# Reading side-chain edits in a minibinder for an archaeal flavodoxin-like protein

The target is a flavodoxin-like domain-containing protein from Euryarchaeota, possibly a single domain of it.

Target sequence: MEIGIIVYSQTEHTYLVAEKLQEKLIGLGNRVKIENVVPEGEVHPGKKDITFETRPNIDEYDALIFGSPVHAFNLAPAMKTYLEQIPSLQDKKVACYVTKGLPFHRTGGNQAISQMKKLCQSKGGTVMGTGIIVWRGGREKEINELIEQFIMLFS

The site is mostly loops, around target residues Q10–H13, E42–G46, H71–N74, K100–F104 and W135–R139. A 63-residue, three-helix binder meets it mainly with its third helix.

Starting binder: DEEEEDEEDMKLIKIFFEIVKKYNTFKQVKAKAKELGLDDSQREIFYEVFYIKEYLDYLLNNQ

Structure prediction before any mutation:
């Protein structure tokens, strides 16, 4: 299966999850690419004219995994704008994940992943699953369990 | 232990908020995290607090 892992990552953590997913999915016989969403300049809340230095084309993939950090209880604006600009996810299998640092900001993670899922569905994508990853020391087992859950969606 | 993590998180949030109030770009905040020697978990909290500060500034400027 041709799988695209499309990430917006200002920190290494969203990208590191993508690398773990790629490694596992390749090991299962898939062709997997990680592509970065890179906005031009700083992206502040409320910016309406977000443009991209790197704007991945998704047409070649059978399945897509979208990953983003949570920004202030919401999907990061760069990833939101990128998803809004996708013409269609029709006939694509989709999974979404968000990364965050604070566990007791649970509603922010839930809100961000819901926004991401809704955007993918509005573009015709079949959302197979979603995940919220709290990137903390001592939680490696939980992170790995979510990664294993995700790879099973595309097996 | 979750209670110990919650207490530490609350303490760090208060401190981090006062620090990030001084900055307007993620580049500045990332550089400050390095200067402070924050570990992986502390950096994630620090960045999250910065985005909360940025969102609050946005809300205040649009009222």
């Amino acid at each position: 299966m041709e799988i695209g892992i499309i990430v917006y990552s200002q920190t290494e953590h969203t990208y590191l999850v993508a690398e773990k997913l790629q490694e596992k999915l390749i090991g299962l016989g898939n062709r997997v690419k990680i592509e970065n969403v890179v906005p031009e300049g700083e992206v502040h809340p409320g910016k309406k004219d977000i443009t991209f230095e790197t704007r991945p084309n998704i047409d070649e993939y059978d399945a897509l995994i979208f990953g983003s950090p949570v920004h202030a209880f919401n999907l990061a604006p760069a990833m939101k704008t990128y998803l809004e600009q996708i013409p269609s996810l029709q006939d694509k299998k989709v999974a979404c994940y968000v990364t965050k640092g604070l566990p007791f900001h649970r509603t922010g993670g839930n809100q961000a992943i819901s926004q991401m899922k809704k955007l993918c569905q509005s573009k015709g994508g079949t959302v197979m699953g979603t995940g919220i990853i709290v990137w903390r020391g001592g939680r490696e087992k939980e992170i790995n369990e979510l990664i294993e859950q995700f790879i099973m969606l595309f097996s | 232990d979750e209670e110990e993590e919650d207490e530490e998180d609350m303490k760090l949030i208060k401190i981090f908020f006062e620090i990030v109030k001084k900055y307007n770009t993620f580049k500045q905040v990332k550089a400050k995290a390095k200067e402070l020697g924050l570990d992986d978990s502390q950096r994630e909290i620090f960045y999250e607090v910065f985005y909360i500060k940025e969102y609050l500034d946005y809300l205040l400027n649009n009222q």

All structures and binding effects here are model predictions, and experiments might disagree. Each design edits the best binder so far, called the template, and is compared with it.

## Design 1: E to D at position 48, E to L at 54, N to Q at 62

What comes of these changes along the third helix?

Prediction: Together they are beneficial, and this becomes the template. The shorter D48 gives up a salt bridge to target K100 but still hydrogen bonds to the backbone of target G101 and L102. L54 trades a hydrogen bond to target H44 for nonpolar contact with it, and stays against target P45. Position 62 has no stable contact either way. No edit can be credited individually.

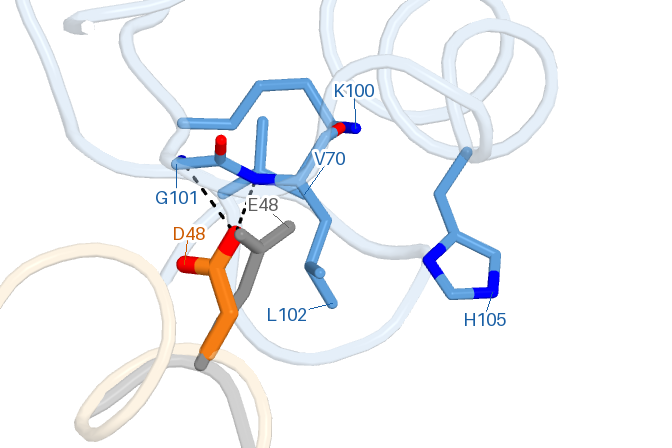
E to D at position 48 near target K100, G101 and L102, with the old side chain gray, the new one orange and target residues blue. Each close-up shows one of several predicted models, with close polar atoms joined by dashes; only those that persist from model to model count as bonds in the text.

## Design 2: Y to I at position 47

How does a branched aliphatic residue compare with a ring?

Prediction: Isoleucine scores above tyrosine and is carried forward. Both rest against target T11. A compact side chain may fit that small threonine more comfortably, although the contacts reveal no clear gain.

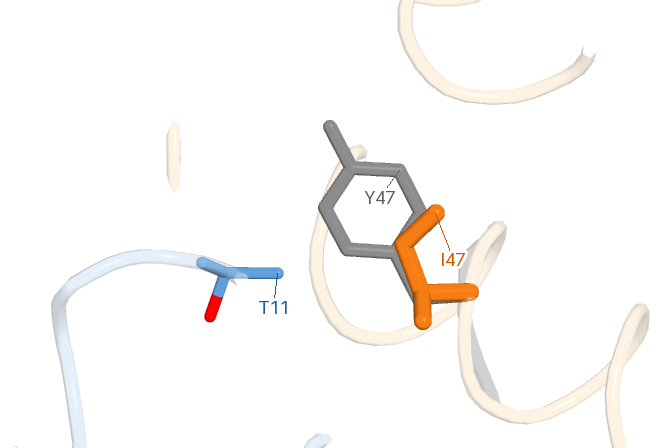
Y to I at position 47 beside target T11.

## Design 3: Y to Q at position 51

What happens when an amide replaces this tyrosine?

Prediction: The edit is deleterious, so Y51 stays. Tyrosine hydrogen bonds to target Q10 and lies against both Q10 and H71. Glutamine hydrogen bonds to both but loses the packing against Q10, while binder I52 loses target F73. The ring's broad surface seems worth more than added hydrogen bonding.

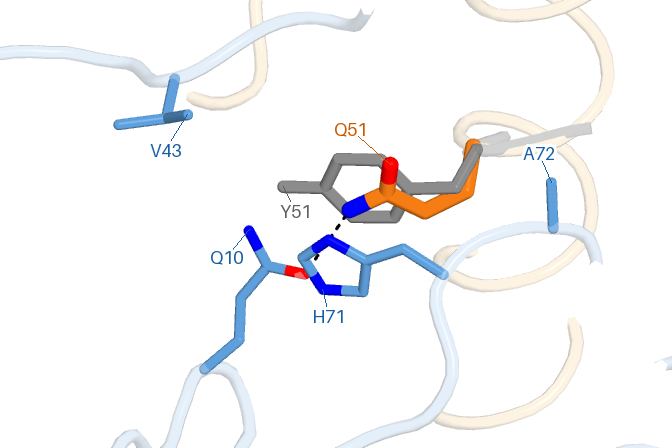
Y to Q at position 51 near target Q10 and H71.

## Design 4: R to H at position 43, Y to L at 55, Y to H at 58

How does the binder fare with smaller residues here?

Prediction: It underperforms in silico, and the template stands. Binder R43 has a salt bridge to target E12 and a hydrogen bond to target H13, whereas histidine only leans on target T11. Binder L55 keeps the target partners P45 and A72, and H58 keeps P45 and G46, though perhaps with less coverage. Any of the edits could be responsible.

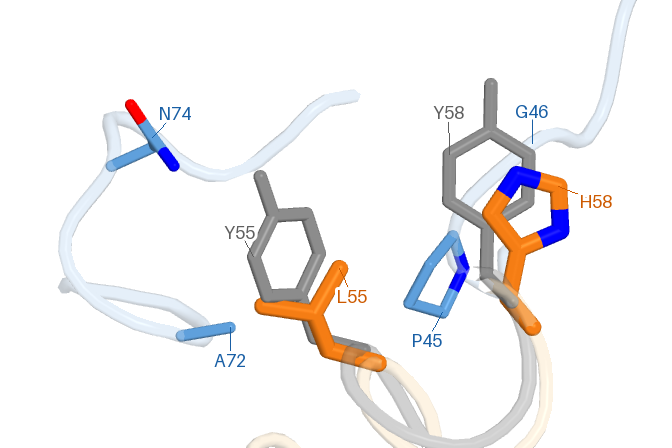
Y to L at position 55 and Y to H at 58 near target P45, G46 and A72.

## Design 5: I to L at position 19

Does swapping one isomer for another matter?

Prediction: The swap is neutral, and I19 is retained. Neither residue, in the first helix, holds a lasting contact with the target, which probably explains the indifference.

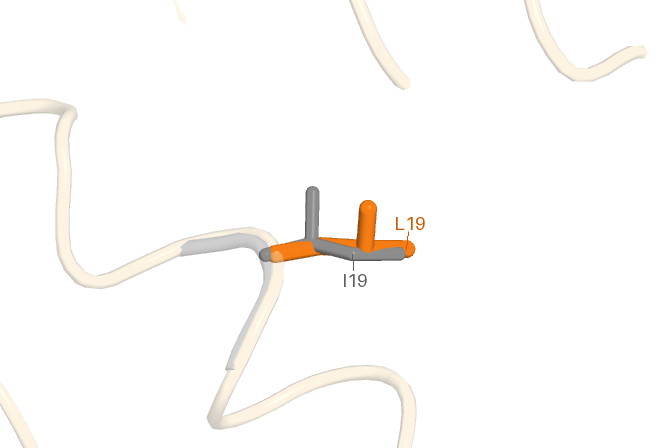
I to L at position 19, with no target residue near enough to draw.

## Design 6: D to K at position 40

What does reversing this charge do?

Prediction: The design is less likely to bind, by the model, and is dropped. Both residues touch target H13, and lysine adds a backbone hydrogen bond to it. Elsewhere, however, binder Y51 loses target Q10 and binder I45 loses target L102. The third helix may sit less well with lysine at its start.

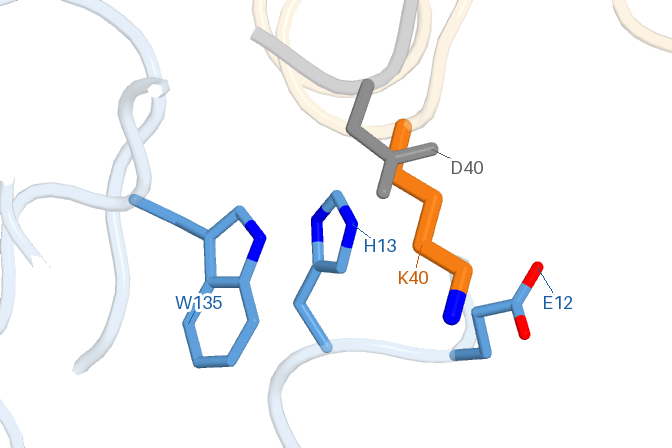
D to K at position 40 near target E12, H13 and W135.

## Design 7: M to I at position 10, Y to W at 55, Y to F at 58

What follows from reshaping these hydrophobic side chains?

Prediction: The combination is harmful, leaving the template unchanged. Binder M10 reaches target F104, but the shorter isoleucine finds no steady partner. The new rings keep their predecessors' contacts around target P45, while binder I52 loses target F73. Lost nonpolar contact is a plausible cause, though the edits cannot be separated.

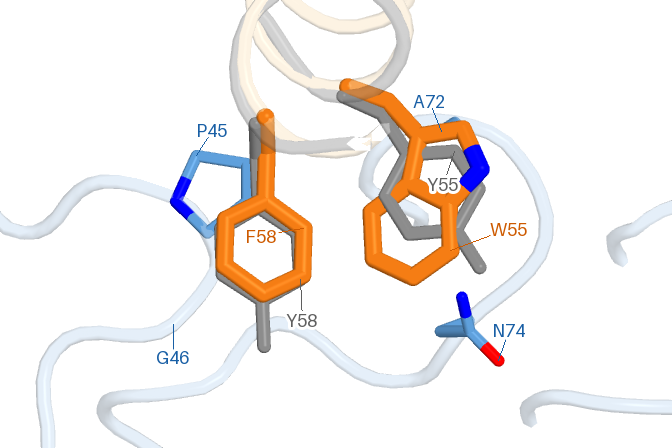
Y to W at position 55 and Y to F at 58 near target P45, G46 and A72.

## Design 8: E to A at position 7, D to A at 9, V to A at 29

What is the effect of trimming these residues to alanine?

Prediction: The result outperforms the template in silico and replaces it. A9 still touches target P103 but surrenders the salt bridge to target R136. Meanwhile binder E2 settles against R136 and binder D6 against P103. Positions 7 and 29 stay out of steady contact. Alanine favors helices and might stabilize the acidic first helix, but no edit is tested alone.

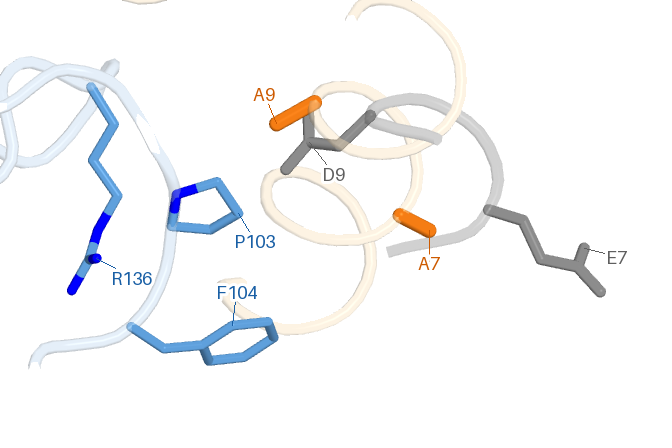
D to A at position 9 and E to A at 7, with target P103, F104 and R136.

## Design 9: E to R at position 44

How does a positive charge do in place of this glutamate?

Prediction: Arginine is helpful and joins the template. Glutamate hydrogen bonds to target T11 and H13 and lies against W135. Arginine lets go of T11, keeps H13 and W135, and reaches target T99 and K100, hydrogen bonding to the side chain and backbone of T99. Binder D40 also gains hydrogen bonds to target H13 and W135. Greater length and a hydrogen-donating tip likely suit this recess.

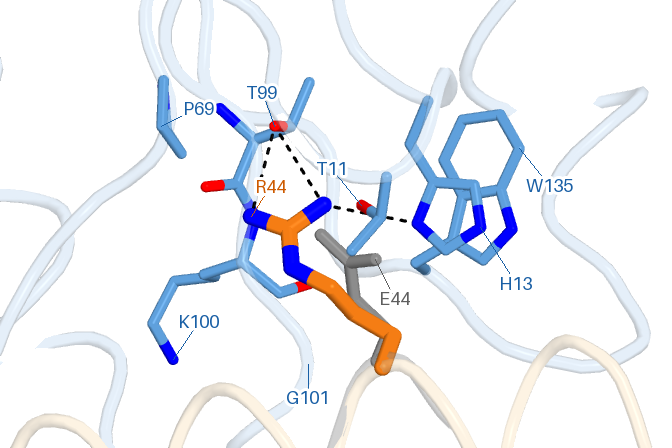
E to R at position 44 among target H13, T99, K100 and W135.

## Design 10: E to D at position 5, F to K at 26, R to G at 43

What happens with an edit in each helix?

Prediction: The design scores far below the template and is discarded. Binder E5 hydrogen bonds to the backbone of target G137, whereas aspartate only grazes target R136. K26 keeps target Q10 and E42 but loses the ring's contact with T11. G43 abandons target T11 and E12, and glycine may also loosen the helix. These losses could well add up.

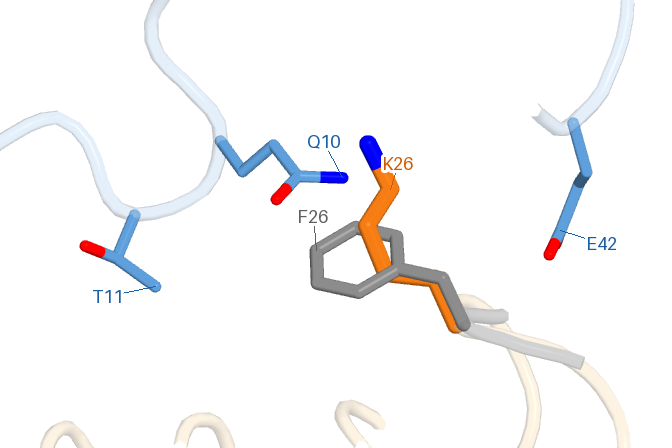
F to K at position 26 near target Q10, T11 and E42.

## Design 11: D to L at position 6, D to N at 40, Y to F at 58

What if two charges and a hydroxyl are removed?

Prediction: The set is deleterious and is not kept. Binder L6 moves from target P103 to F104, losing a salt bridge to target R136. N40 preserves hydrogen bonds to target H13 and W135 but loses the salt bridge to R139. F58 packs as tyrosine does. Although binder E5 now pairs with both arginines, it may not compensate for the missing acids.

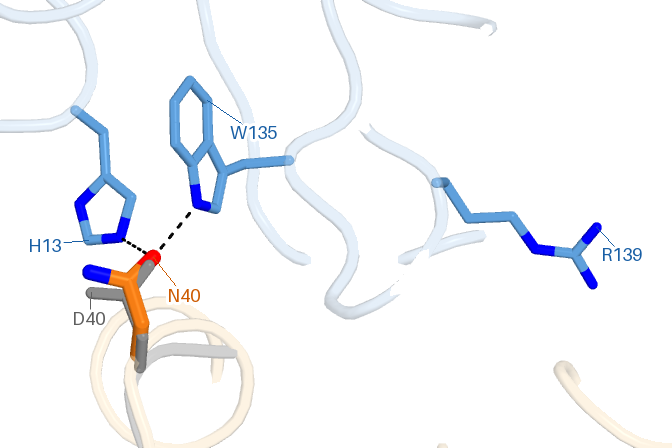
D to N at position 40 near target H13, W135 and R139.

## Design 12: E to L at position 2, R to A at 43

How do nonpolar residues serve at these charged positions?

Prediction: They are strongly harmful, and the template holds. There, binder E2 forms a salt bridge with target R136, and binder R43 with target E12. Neither replacement can pair this way. The variant cannot be placed reliably on the target, so its contacts are unknown and the blame is unassigned.

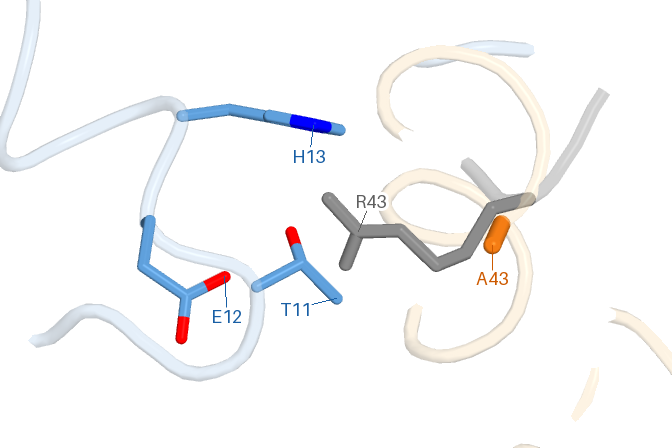
R to A at position 43 near target T11, E12 and H13, with the variant overlaid on the template's pose.

## Design 13: R to F at position 43

What does an aromatic ring do here?

Prediction: It is harmless but no improvement, so R43 remains. Phenylalanine gives up the salt bridge to target E12 and the hydrogen bond to the backbone of target T11, resting against T11 instead. The charge is evidently dispensable, perhaps because a large ring offers enough surface in exchange.

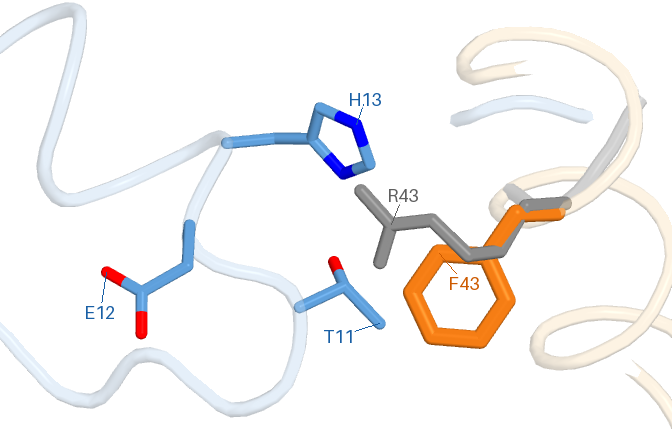
R to F at position 43 near target T11, E12 and H13.

## Design 14: K to Q at position 30, N to E at 61

What comes of making the binder more negative at these positions?

Prediction: By the model, this design is more likely to bind, and it becomes the template. Binder K30 only brushes target E12, and Q30 only brushes target Q10. Position 61 has no regular partner. Binder R43 gains packing against target T11 and binder R44 against target G101, but the edited residues' own contacts do not explain the benefit.

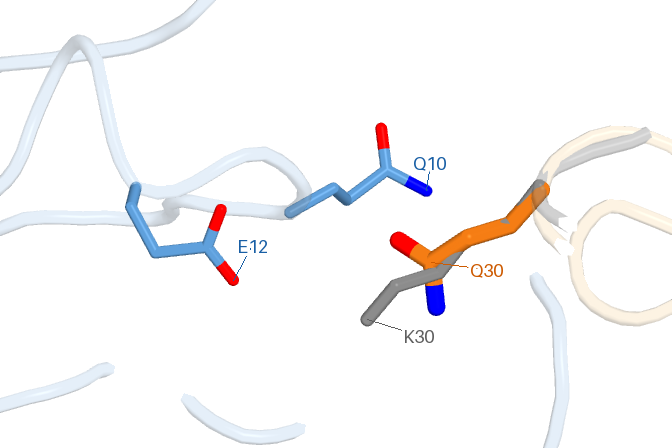
K to Q at position 30 near target Q10 and E12.

## Design 15: D to E at position 48, Y to F at 58

How does the longer acid perform alongside phenylalanine?

Prediction: The pair scores below the template and is set aside. Binder E48 touches more of target K100–L102 than aspartate does, yet binder R44 loses target G101 and binder R43 loses its packing on target T11. Glutamate may crowd its neighbors. F58 keeps target P45 and G46, but its missing hydroxyl could also matter.

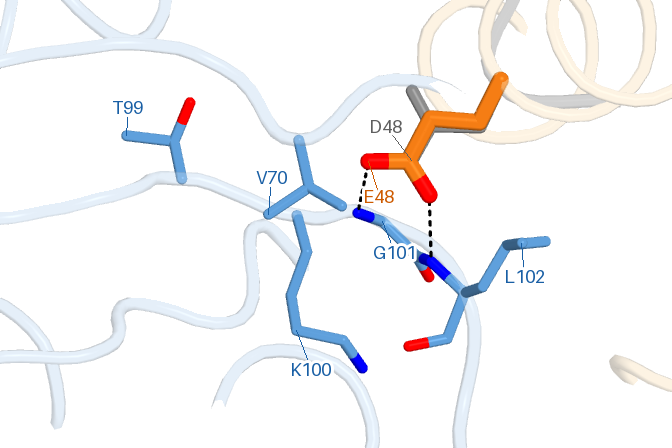
D to E at position 48 near target K100, G101 and L102.

## Design 16: E to L at position 2, D to M at 40

What happens when these acids become hydrophobic?

Prediction: The design underperforms badly in silico and is dropped. Binder L2 loses the salt bridge to target R136 and merely skims target R139 and E142. M40 loses aspartate's hold on target H13, W135 and R139, and binder F26 also comes away from the target. Nonpolar side chains seem poorly matched to this arginine-bearing edge.

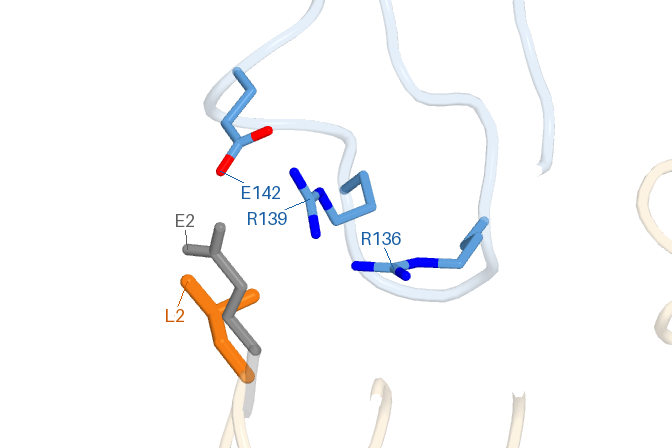
E to L at position 2 near target R136, R139 and E142.

## Design 17: R to E at position 44

How does the original glutamate fare in the current template?

Prediction: The reversal is deleterious, so R44 stays. Glutamate regains its hydrogen bond to target T11 but no longer reaches target T99 or K100. This mirrors design 9 and supports the inference that arginine's reach matters.

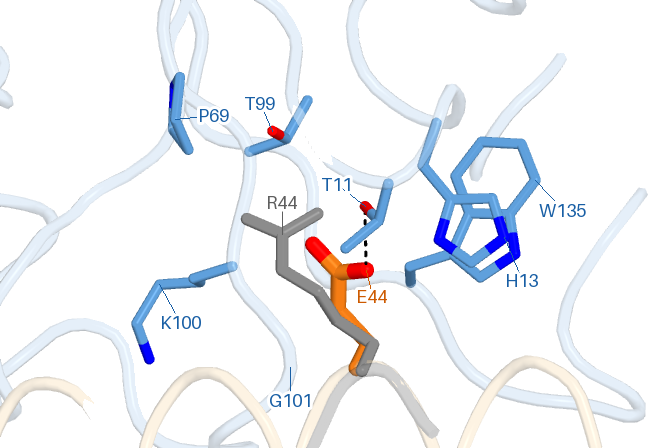
R to E at position 44 among target T11, H13, T99 and K100.

## Design 18: I to L at position 13, K to R at 27, D to T at 40

What do two conservative swaps and a threonine bring?

Prediction: The design scores below the template and is not adopted. Binder L13 still meets target L102, and binder R27 keeps the backbone hydrogen bond to target E42. T40 hydrogen bonds to target H13 but loses W135 and R139. That makes position 40 the likeliest cause, though it is not isolated.

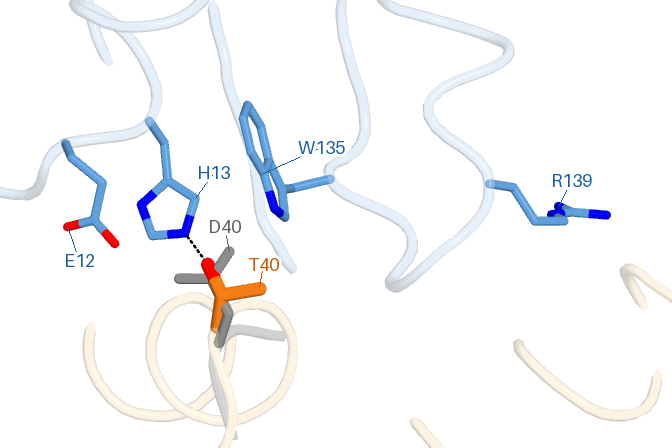
D to T at position 40 near target H13, W135 and R139.

## The resulting binder

Design 14 is the best overall. It scores far above the starting binder, with a confidently predicted interface, and carries the edits of designs 1, 2, 8, 9 and 14.

Final binder: DEEEEDAEAMKLIKIFFEIVKKYNTFKQAQAKAKELGLDDSQRRIFIDVFYIKLYLDYLLEQQ

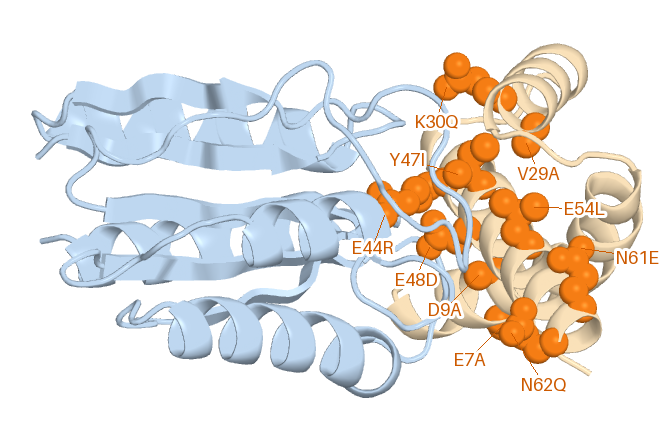
The final complex, with the target pale blue, the binder pale orange and side chains that differ from the start as orange spheres.

## What this target wants

The predictions favor a third helix with a polar beginning and a hydrophobic continuation. The best evidence is for binder R44, a long hydrogen-bond donor reaching target H13, T99 and W135. Single edits also support compact I47 against target T11, aromatic Y51 against target Q10 and H71, and D40, which in the final binder meets target H13, W135 and R139. Position 43 accepts arginine or phenylalanine, while smaller residues there appear only in designs that score lower.

Combined edits give weaker support to binder D48 at the backbone of target G101, to L54, Y55 and Y58 around target P45, and to F26 against target Q10 and T11. They also favor acidic binder E2 and D6 facing target R136.

The predictions argue against glutamate at 44, glutamine at 51 and lysine at 40. The largest predicted losses come from designs that strip a salt bridge or hydrogen bonds from several positions at once, among 2, 5, 40 and 43.